# Reading a nanobody interface with CheD, variant by variant

The starting design is a 125-residue nanobody that sits against a largely helical surface of its target, the probable chemoreceptor glutamine deamidase CheD from Acetobacter.

Target sequence: MLDADTILVTQGEMCISADPKIIIRTLVGSCIAACMFDSEAKIGGMNHFLLPDGSGISAASRLSYGFHAMECLINGLVKQGARKSNLCCKLFGGANIRSSLGDIGTRNAQFATDFLNSEGIPCVGASLGGDRGRKIRFWPVIGKAQQFMICDDFLLNHELETAKKDLLRRQNSAVQEVEFF

Starting nanobody: DVQLVESGGGLVQPGGSLRLSCAASGFTFSNYIMGWFRQAPGKEREFIGAIGARTSYAYYADSEQGRFTISRDNSKNTLYLQMNSLRPEDTAVYYCAKISPPRSYEEDDEELFYWGQGTLVTVSS

The predicted pose of the binder on its target:
């Protein structure tokens, strides 16, 4: 809709902006979107990550995505003028779209929550869990987030099958809308 | 050159405690996530847990039940594993690892890890 000022963040990506015109958006199912901001410095960012299921070495490798995503977001914000003591975060995602995949979404949500608690970063808004995907829009300068639940099971199944490509272009229609300020 | 040297292993009675250390050199320790693994005889290498590079958060494998604590001291380039209430089933070679983040979500291979030589822990009465 505002294509020039709207930035899509997909799995493994991060965006930081202090431009008040910029809106950062993403689509999450079992993945986590962390929207982190410093309202005094008027800067924020979003990441998008997954802790996929696995054991042994595979689990450790995939865990590094979560650590990397969160630490890079914090460091990137601080490098661009944020103060770590002023950071707040809003968390979205962690759905369990298919029961046969176990509780991947729940584990992703637990990791993100525990990380923020350990770092002393307040989680000032959250919509985690459930069995539905979420379309997220985030205004990094003011810390505003909007969530639209995806109620089309086809889109949820498609996201699961193509987890790295959440470019479900303007096909989604919001049936329920929740705003987080 | 990257070097990871584990120490502190040895023979301990069931119920005892050990603290393992991993001395790191050849890289900027505070920039990397570090982890602990173990390999019991005849078994695959098992993930114990990992700790963030510059955060205090440690994440533990689901199979760990609060007996082990991972910590690091970036001023000493050292990673630690405190093991309490040890059981014979904890007998294994314990490895520390430097963990590089994958370049993409699809990257999931052993090339992301640099392993130490390991230290043997034997829990026996």
């Amino acid at each position: 809709m505002l294509d020039a000022d709207t930035i899509l963040v997909t799995q493994g990506e991060m965006c930081i902006s202090a431009d008040p015109k910029i809106i950062i958006r993403t689509l999450v199912g079992s993945c986590i979107a962390a929207c982190m901001f410093d309202s005094e410095a008027k800067i924020g960012g979003m990441n998008h990550f997954l802790l996929p299921d696995g054991s042994g070495i595979s689990a450790a490798s995939r865990l590094s995505y979560g650590f990397h995503a969160m630490e890079c977001l914090i460091n990137g914000l601080v490098k661009q003028g944020a103060r770590k003591s002023n950071l707040c975060c809003k968390l979205f995602g962690g759905a369990n779209i298919r029961s046969s995949l176990g509780d991947i979404g729940t584990r992703n949500a637990q990791f993100a929550t525990d990380f923020l608690n350990s770092e002393g970063i307040p989680c000032v808004g959250a919509s985690l869990g459930g069995d539905r995907g979420r379309k997220i829009r985030f205004w990094p300068v003011i810390g505003k987030a909007q969530q639209f639940m995806i109620c089309d099971d086809f889109l949820l199944n498609h996201e699961l099958e193509t987890a790295k490509k959440d470019l479900l272009r303007r096909q989604n229609s919001a049936v329920q809308e929740v705003e987080f300020f | 050159d990257v070097q990871l040297v584990e120490s502190g292993g040895g023979l301990v009675q069931p119920g005892g405690s050990l603290r393992l250390s991993c001395a790191a050199s050849g890289f900027t320790f505070s920039n990397y996530i570090m982890g602990w693994f173990r390999q019991a005889p005849g078994k695959e290498r098992e993930f114990i847990g990992a700790i963030g590079a510059r955060t205090s958060y440690a994440y533990y494998a689901d199979s760990e039940q609060g007996r082990f604590t991972i910590s690091r001291d970036n001023s000493k380039n050292t990673l630690y594993l405190q093991m309490n209430s040890l059981r014979p089933e904890d007998t294994a070679v314990y490895y520390c690892a430097k963990i590089s983040p994958p370049r993409s979500y699809e990257e999931d291979d052993e090339e992301l890890f640099y392993w130490g030589q390991g230290t043997l822990v034997t829990v026996s009465s």

All structures and binding effects described here are computed, and none has been measured in an experiment. Residues are numbered sequentially along each chain, without an antibody numbering scheme.

The nanobody's CDR2 loop hydrogen-bonds to target E71 and E119, while its Y57 and Y59 meet an aromatic patch formed by target F67, F111 and F115. From CDR1, I33 also reaches target F67. CDR3 and several framework aromatics lie along the target's stretch from G56 to H68.

Every mutation is in the nanobody. Each variant is built from and compared with the parent, meaning the best design so far.

## 1. Y105N

In CDR3, Y105 rests against target Q11, L50, P52 and Y65, with a backbone hydrogen bond to Y65. What happens when asparagine replaces it?

Predicted binding is about the same, and the parent is kept. N105 makes no lasting contact with the target, which suggests that the tyrosine contributes less than its reach implies.

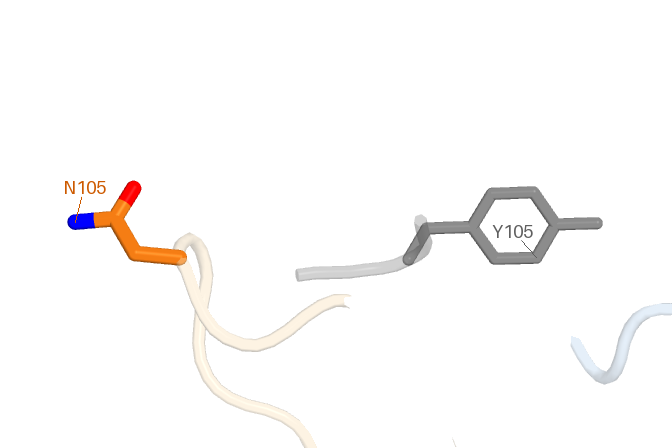
Y105N, with the old binder laid onto the new pose, shows the old side chain in gray and the new in orange; target residues are blue in close-ups, but none is near enough here. In every panel, a dashed line is a polar contact in that particular model; the discussion ignores those that don't recur across predictions.

## 2. A53K+Y59L+D108Y

In CDR2, A53 has a backbone hydrogen bond to target E71, and Y59 touches target L63, F67 and F111. D108 in CDR3 meets target S58 and hydrogen-bonds to S61. How does the triple mutation fare?

Predicted affinity falls. K53 lies against target E71 without the hydrogen bond, L59 reaches only target L63, and Y108 has no stable partner. Nanobody R54 also loses its bond to E71. Reduced aromatic contact and lost hydrogen bonds could both contribute.

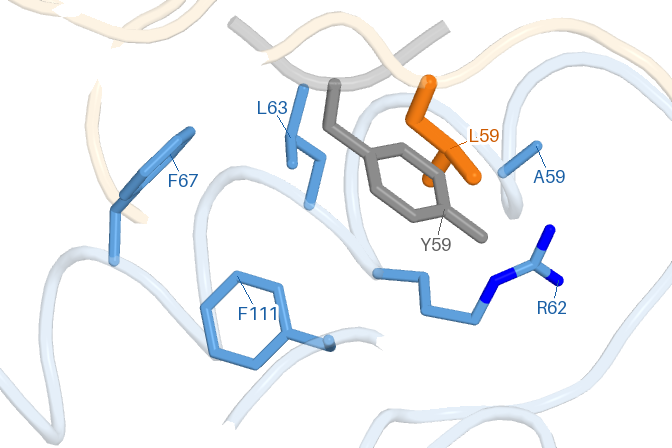
Y59L is shown with target A59, R62, L63, F67 and F111.

## 3. G52A

G52 in CDR2 only grazes target F67 and E71. What does adding a methyl group do?

Predicted binding is weaker, and the nanobody can no longer be placed reliably. There may be little room here, or the loop may need a backbone shape that glycine adopts more easily.

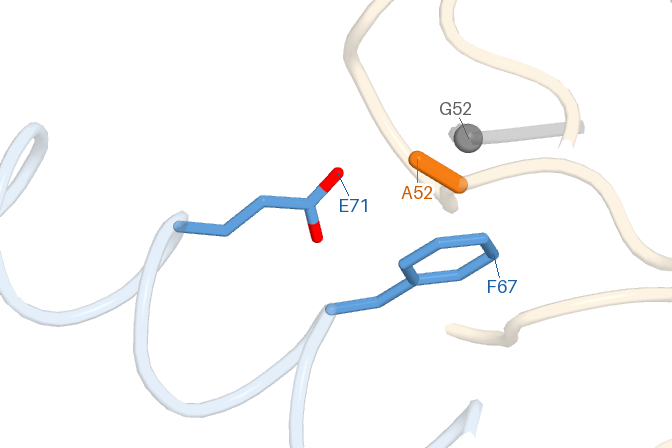
G52A is shown with target F67 and E71.

## 4. A50T+P102G

A50 in CDR2 sits at the edge of contact with target L63 and F67, and P102 in CDR3 leans on target Y65. What follows from changing both?

Predicted affinity falls sharply, leaving no dependable model of the complex. Threonine may crowd the hydrophobic patch, while glycine removes the proline ring and may loosen CDR3. Either could be responsible.

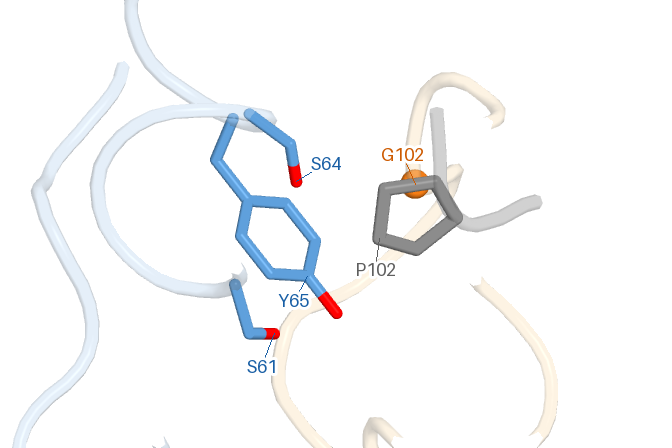
P102G appears beside target S61, S64 and Y65.

## 5. A53M+T55R+E106D

A53 and T55 in CDR2 both hydrogen-bond to target E71, and T55 also touches target F115 and E119. E106 in CDR3 just brushes target Y65. How do these replacements compare with the parent?

Predicted binding is much weaker, and the binding position becomes uncertain. Arginine might seem suited to the target's glutamates, but it probably cannot reproduce threonine's short-range hydrogen bond. The other mutations may share the cost.

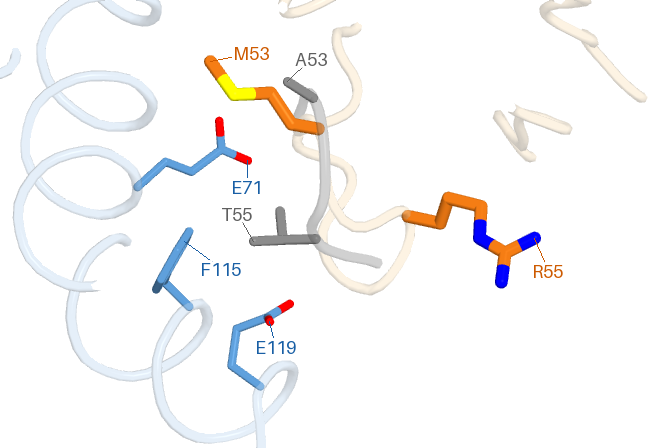
T55R and A53M are laid onto the earlier design's pose, with target E71, F115 and E119.

## 6. R54K+Y57N

Within CDR2, R54 makes a backbone hydrogen bond to target E71, and Y57 spans target F67, F111, D114, F115 and S118. What is the effect of lysine and asparagine here?

There is a large fall in predicted affinity, with no reliable placement. Since lysine preserves the charge, loss of the Y57 ring is the likelier cause, though it is not tested alone.

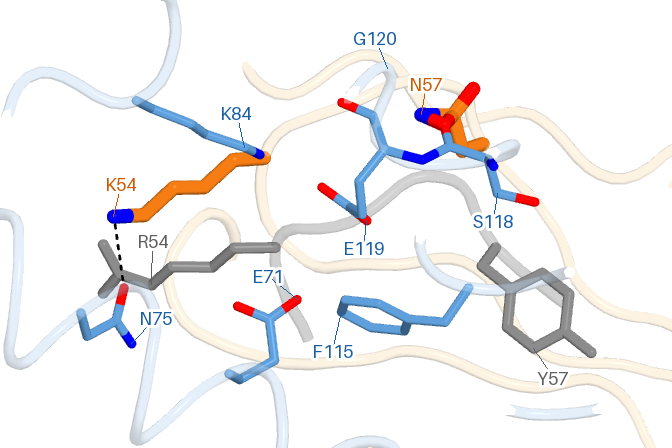
Y57N and R54K are shown with target E71, N75, K84, F115, S118, E119 and G120.

## 7. R54F+F113M

Nanobody R54 meets target E71 through a backbone hydrogen bond, while F113 in CDR3 lies against target I57, A60 and S61. What happens when one position gains a ring and the other loses one?

Predicted binding is stronger, and this variant becomes the parent. F54 keeps the bond and adds packing against target E71 and N75, while M113 keeps the same partners. Nanobody I99 and D109 also come to touch target A60 and S58, respectively. The ring lying against the helix plausibly helps, but the mutations are not separated here.

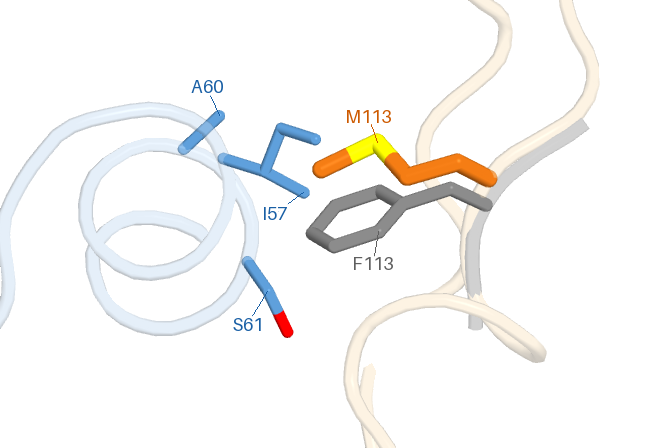
F113M is shown with target I57, A60 and S61.

## 8. Y57F+E107L+M113F

Nanobody Y57 covers the aromatic patch and now has a backbone hydrogen bond to target E119. In CDR3, E107 has no stable contact, and M113 touches target I57, A60 and S61. How does this more hydrophobic combination fare?

Predicted affinity falls. F57 retains the tyrosine's contacts, L107 reaches target Y65, and F113 keeps target A60 and S61. The nanobody shifts, however, and its I33, F37 and F47 each give up contact. The contacts point to no clear culprit.

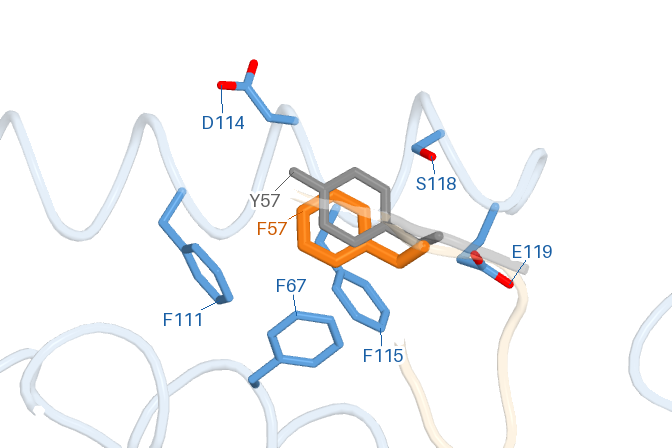
Y57F, with the old binder laid onto the new pose, is shown among target F67, F111, D114, F115, S118 and E119.

## 9. S104H+D108S+M113F

In the current parent, neither S104 nor D108 holds a steady contact, while M113 touches target I57, A60 and S61. What do these CDR3 mutations do together?

Predicted affinity rises, and all three are carried forward. H104 makes a backbone hydrogen bond to target Y65, S108 stays unengaged, and F113 touches target A60 and S61. The nanobody shifts, losing the same I33, F37 and F47 contacts as in variant 8, but its T55 gains target I74, among other additions. A better-seated CDR3 may explain the gain. With position 113 restored, the methionine appears dispensable.

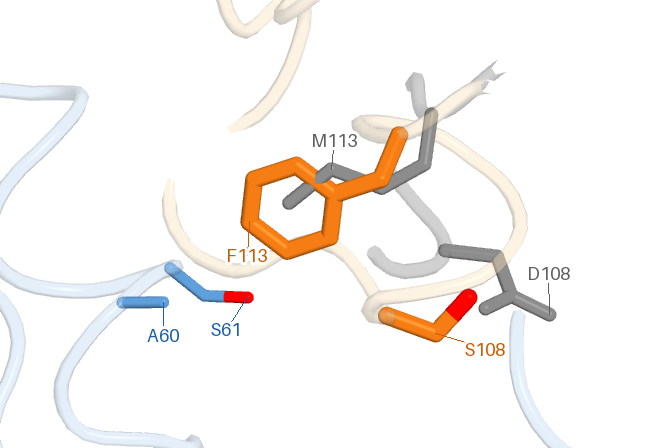
M113F and D108S, with the old binder laid onto the new pose, are shown with target A60 and S61.

## 10. F54L

F54 in CDR2 lies against target E71 and N75, with a backbone hydrogen bond to E71. How does leucine compare?

Predicted binding is far weaker, although L54 keeps the same partners. Nanobody T55 loses target I74 and Y57 loses its packing against target E119, while other contacts form. These changes do not explain so large a drop. Perhaps a flat ring seats the loop better than a branched side chain.

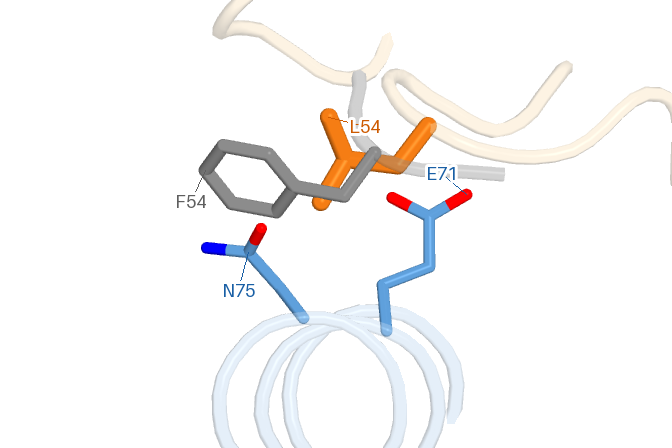
F54L appears beside target E71 and N75.

## 11. Y57V+S108L+L112H

Y57 in CDR2 now touches target F67, F115, S118 and E119. In CDR3, S108 has no regular partner and L112 rests on target S61. What comes of replacing all three?

Predicted affinity falls steeply, and no trustworthy arrangement emerges. Valine is hydrophobic but probably too short to cover the aromatic patch. This agrees with variant 6, though accompanying mutations again cloud the cause.

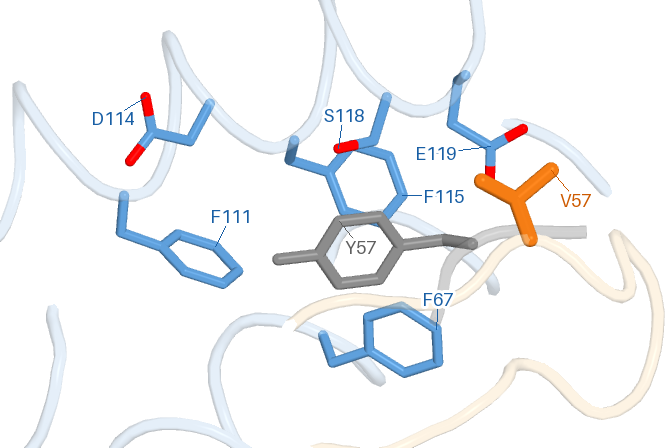
Y57V is shown with target F67, F111, D114, F115, S118 and E119.

## 12. I33T

I33 in CDR1 sits against target F67, H68 and E71. What does threonine, also branched but smaller and polar, do here?

This single mutation makes predicted binding much weaker and leaves the complex poorly defined. The likely reason is that target F67 needs nonpolar bulk beside it, which threonine only partly supplies.

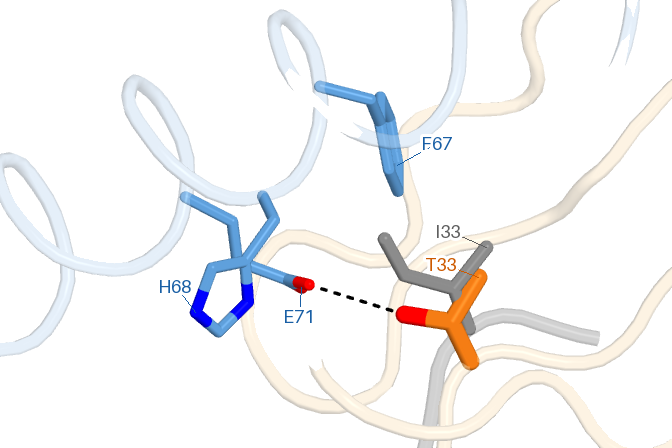
I33T is shown with target F67, H68 and E71.

## 13. I99L+L112R

In CDR3, I99 skims target S64 and L112 rests on target S61. How does the design respond to leucine and arginine?

Predicted binding is weaker. R112 hydrogen-bonds to target S61, and L99 lightly touches target A60. The nanobody moves, gaining some contacts but losing the bond from its H104 to target Y65 and the contact from its T55 to target I74. The new hydrogen bond apparently does not repay that rearrangement.

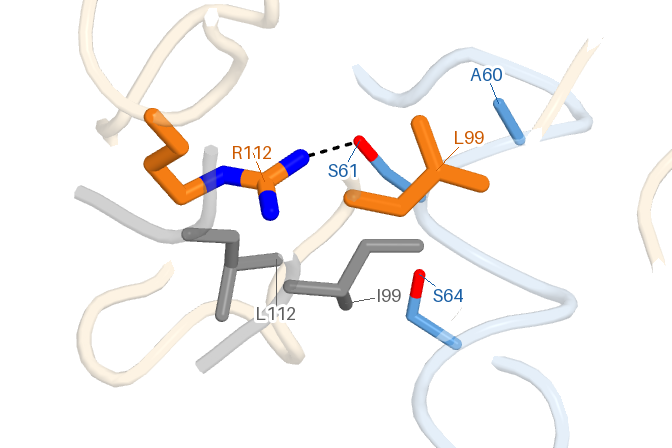
L112R and I99L appear with target A60, S61 and S64.

## 14. F54V+Y57F+E106G

In CDR2, F54 meets target E71 and N75, and Y57 meets target F67, F115, S118 and E119. E106 in CDR3 has a backbone hydrogen bond to target Y65. What does this combination do?

Predicted affinity falls a long way. In a shifted pose, V54 hardly reaches its former partners, and F57 leaves the aromatic patch for target I74, K84 and E119. Nanobody T55 loses its backbone bond to target E71. G106 keeps its own bond, so disruption of CDR2 seems the likelier cause.

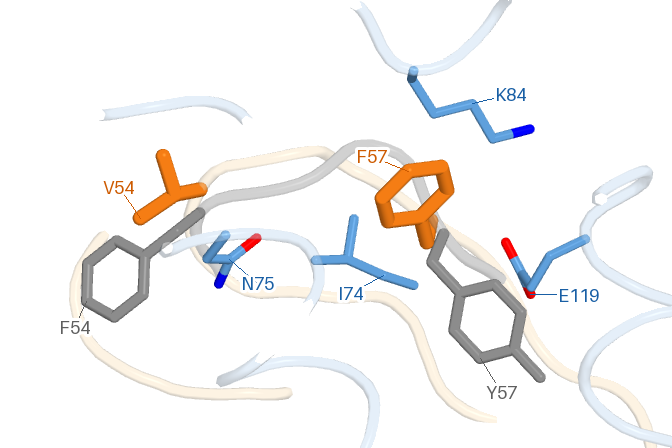
Y57F and F54V, with the old binder laid onto the new pose, are shown with target I74, N75, K84 and E119.

## 15. I33D

Nanobody I33 touches target F67, H68 and E71. What happens with aspartate in this CDR1 position?

The variant's predicted binding is far weaker. D33 puts a negative charge near target E71, the nanobody shifts, and its F54 and S56 lose their backbone bonds to target E71 and E119, respectively. Repulsion probably compounds the loss of nonpolar bulk suggested by I33T.

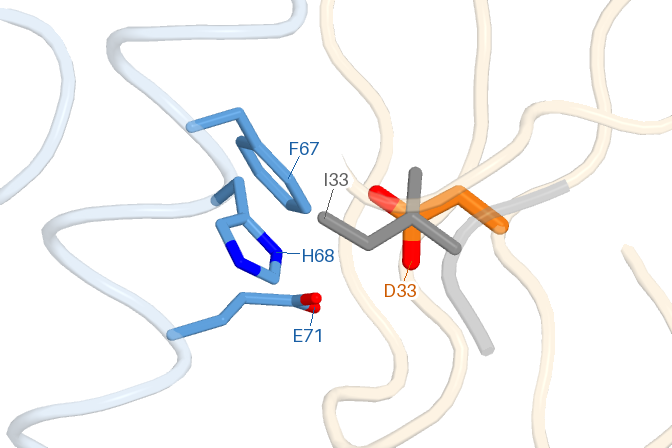
I33D is shown with target F67, H68 and E71.

## 16. I51Y

I51 in CDR2 makes only glancing contact with target F67. What does tyrosine change?

Predicted affinity rises, and the mutation is kept. Y51 itself remains at the margin of target F67, but neighboring nanobody A50 now presses against that ring. The benefit may be indirect, through a small adjustment at the base of CDR2.

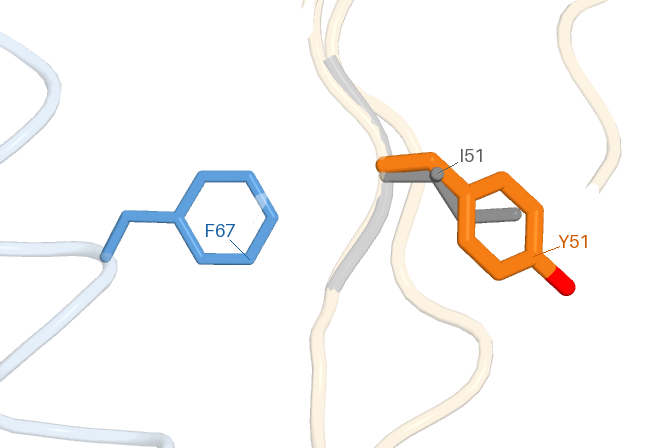
I51Y appears beside target F67.

## The final design and what CheD wants

The best design overall is the start plus I51Y+R54F+S104H+D108S. Its predicted binding is far stronger than the starting design's, and its interface is modelled with confidence.

Final sequence: DVQLVESGGGLVQPGGSLRLSCAASGFTFSNYIMGWFRQAPGKEREFIGAYGAFTSYAYYADSEQGRFTISRDNSKNTLYLQMNSLRPEDTAVYYCAKISPPRHYEESDEELFYWGQGTLVTVSS

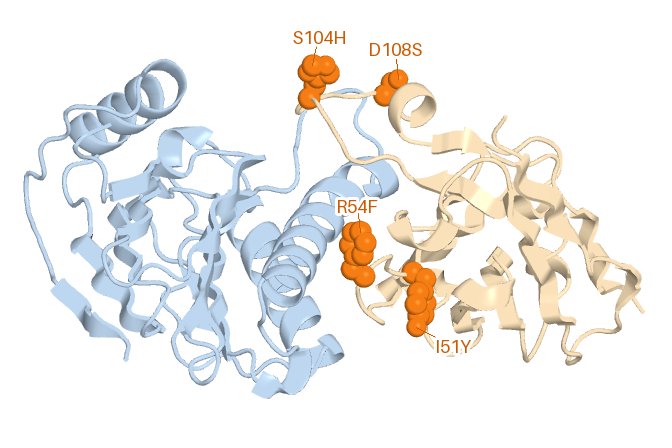
The whole final complex shows the target in pale blue, the nanobody in pale orange and the side chains that differ from the start as orange spheres.

The predictions favor a binder that covers target F67 and its aromatic neighbors while CDR2 hydrogen-bonds to target E71 and E119. Single mutations give the clearest preferences in the nanobody: nonpolar isoleucine at 33, tyrosine at 51, glycine at 52 and phenylalanine over leucine at 54. Combined mutations suggest, less firmly, keeping small residues at 50 and 53, a hydrogen-bonding threonine at 55 and tyrosines at 57 and 59.

In CDR3, the favored design holds target Y65 through P102 and backbone hydrogen bonds, with hydrophobic L112 and F113 against target S61 and A60. Position 105 tolerates asparagine, at least in the starting design.

The predictions argue against small polar or acidic residues at nanobody position 33, added bulk at 52, branched aliphatic side chains at 54 and, probably, loss of the ring at 57. They also caution against judging a mutation by its own contacts, since a new contact can come with losses elsewhere.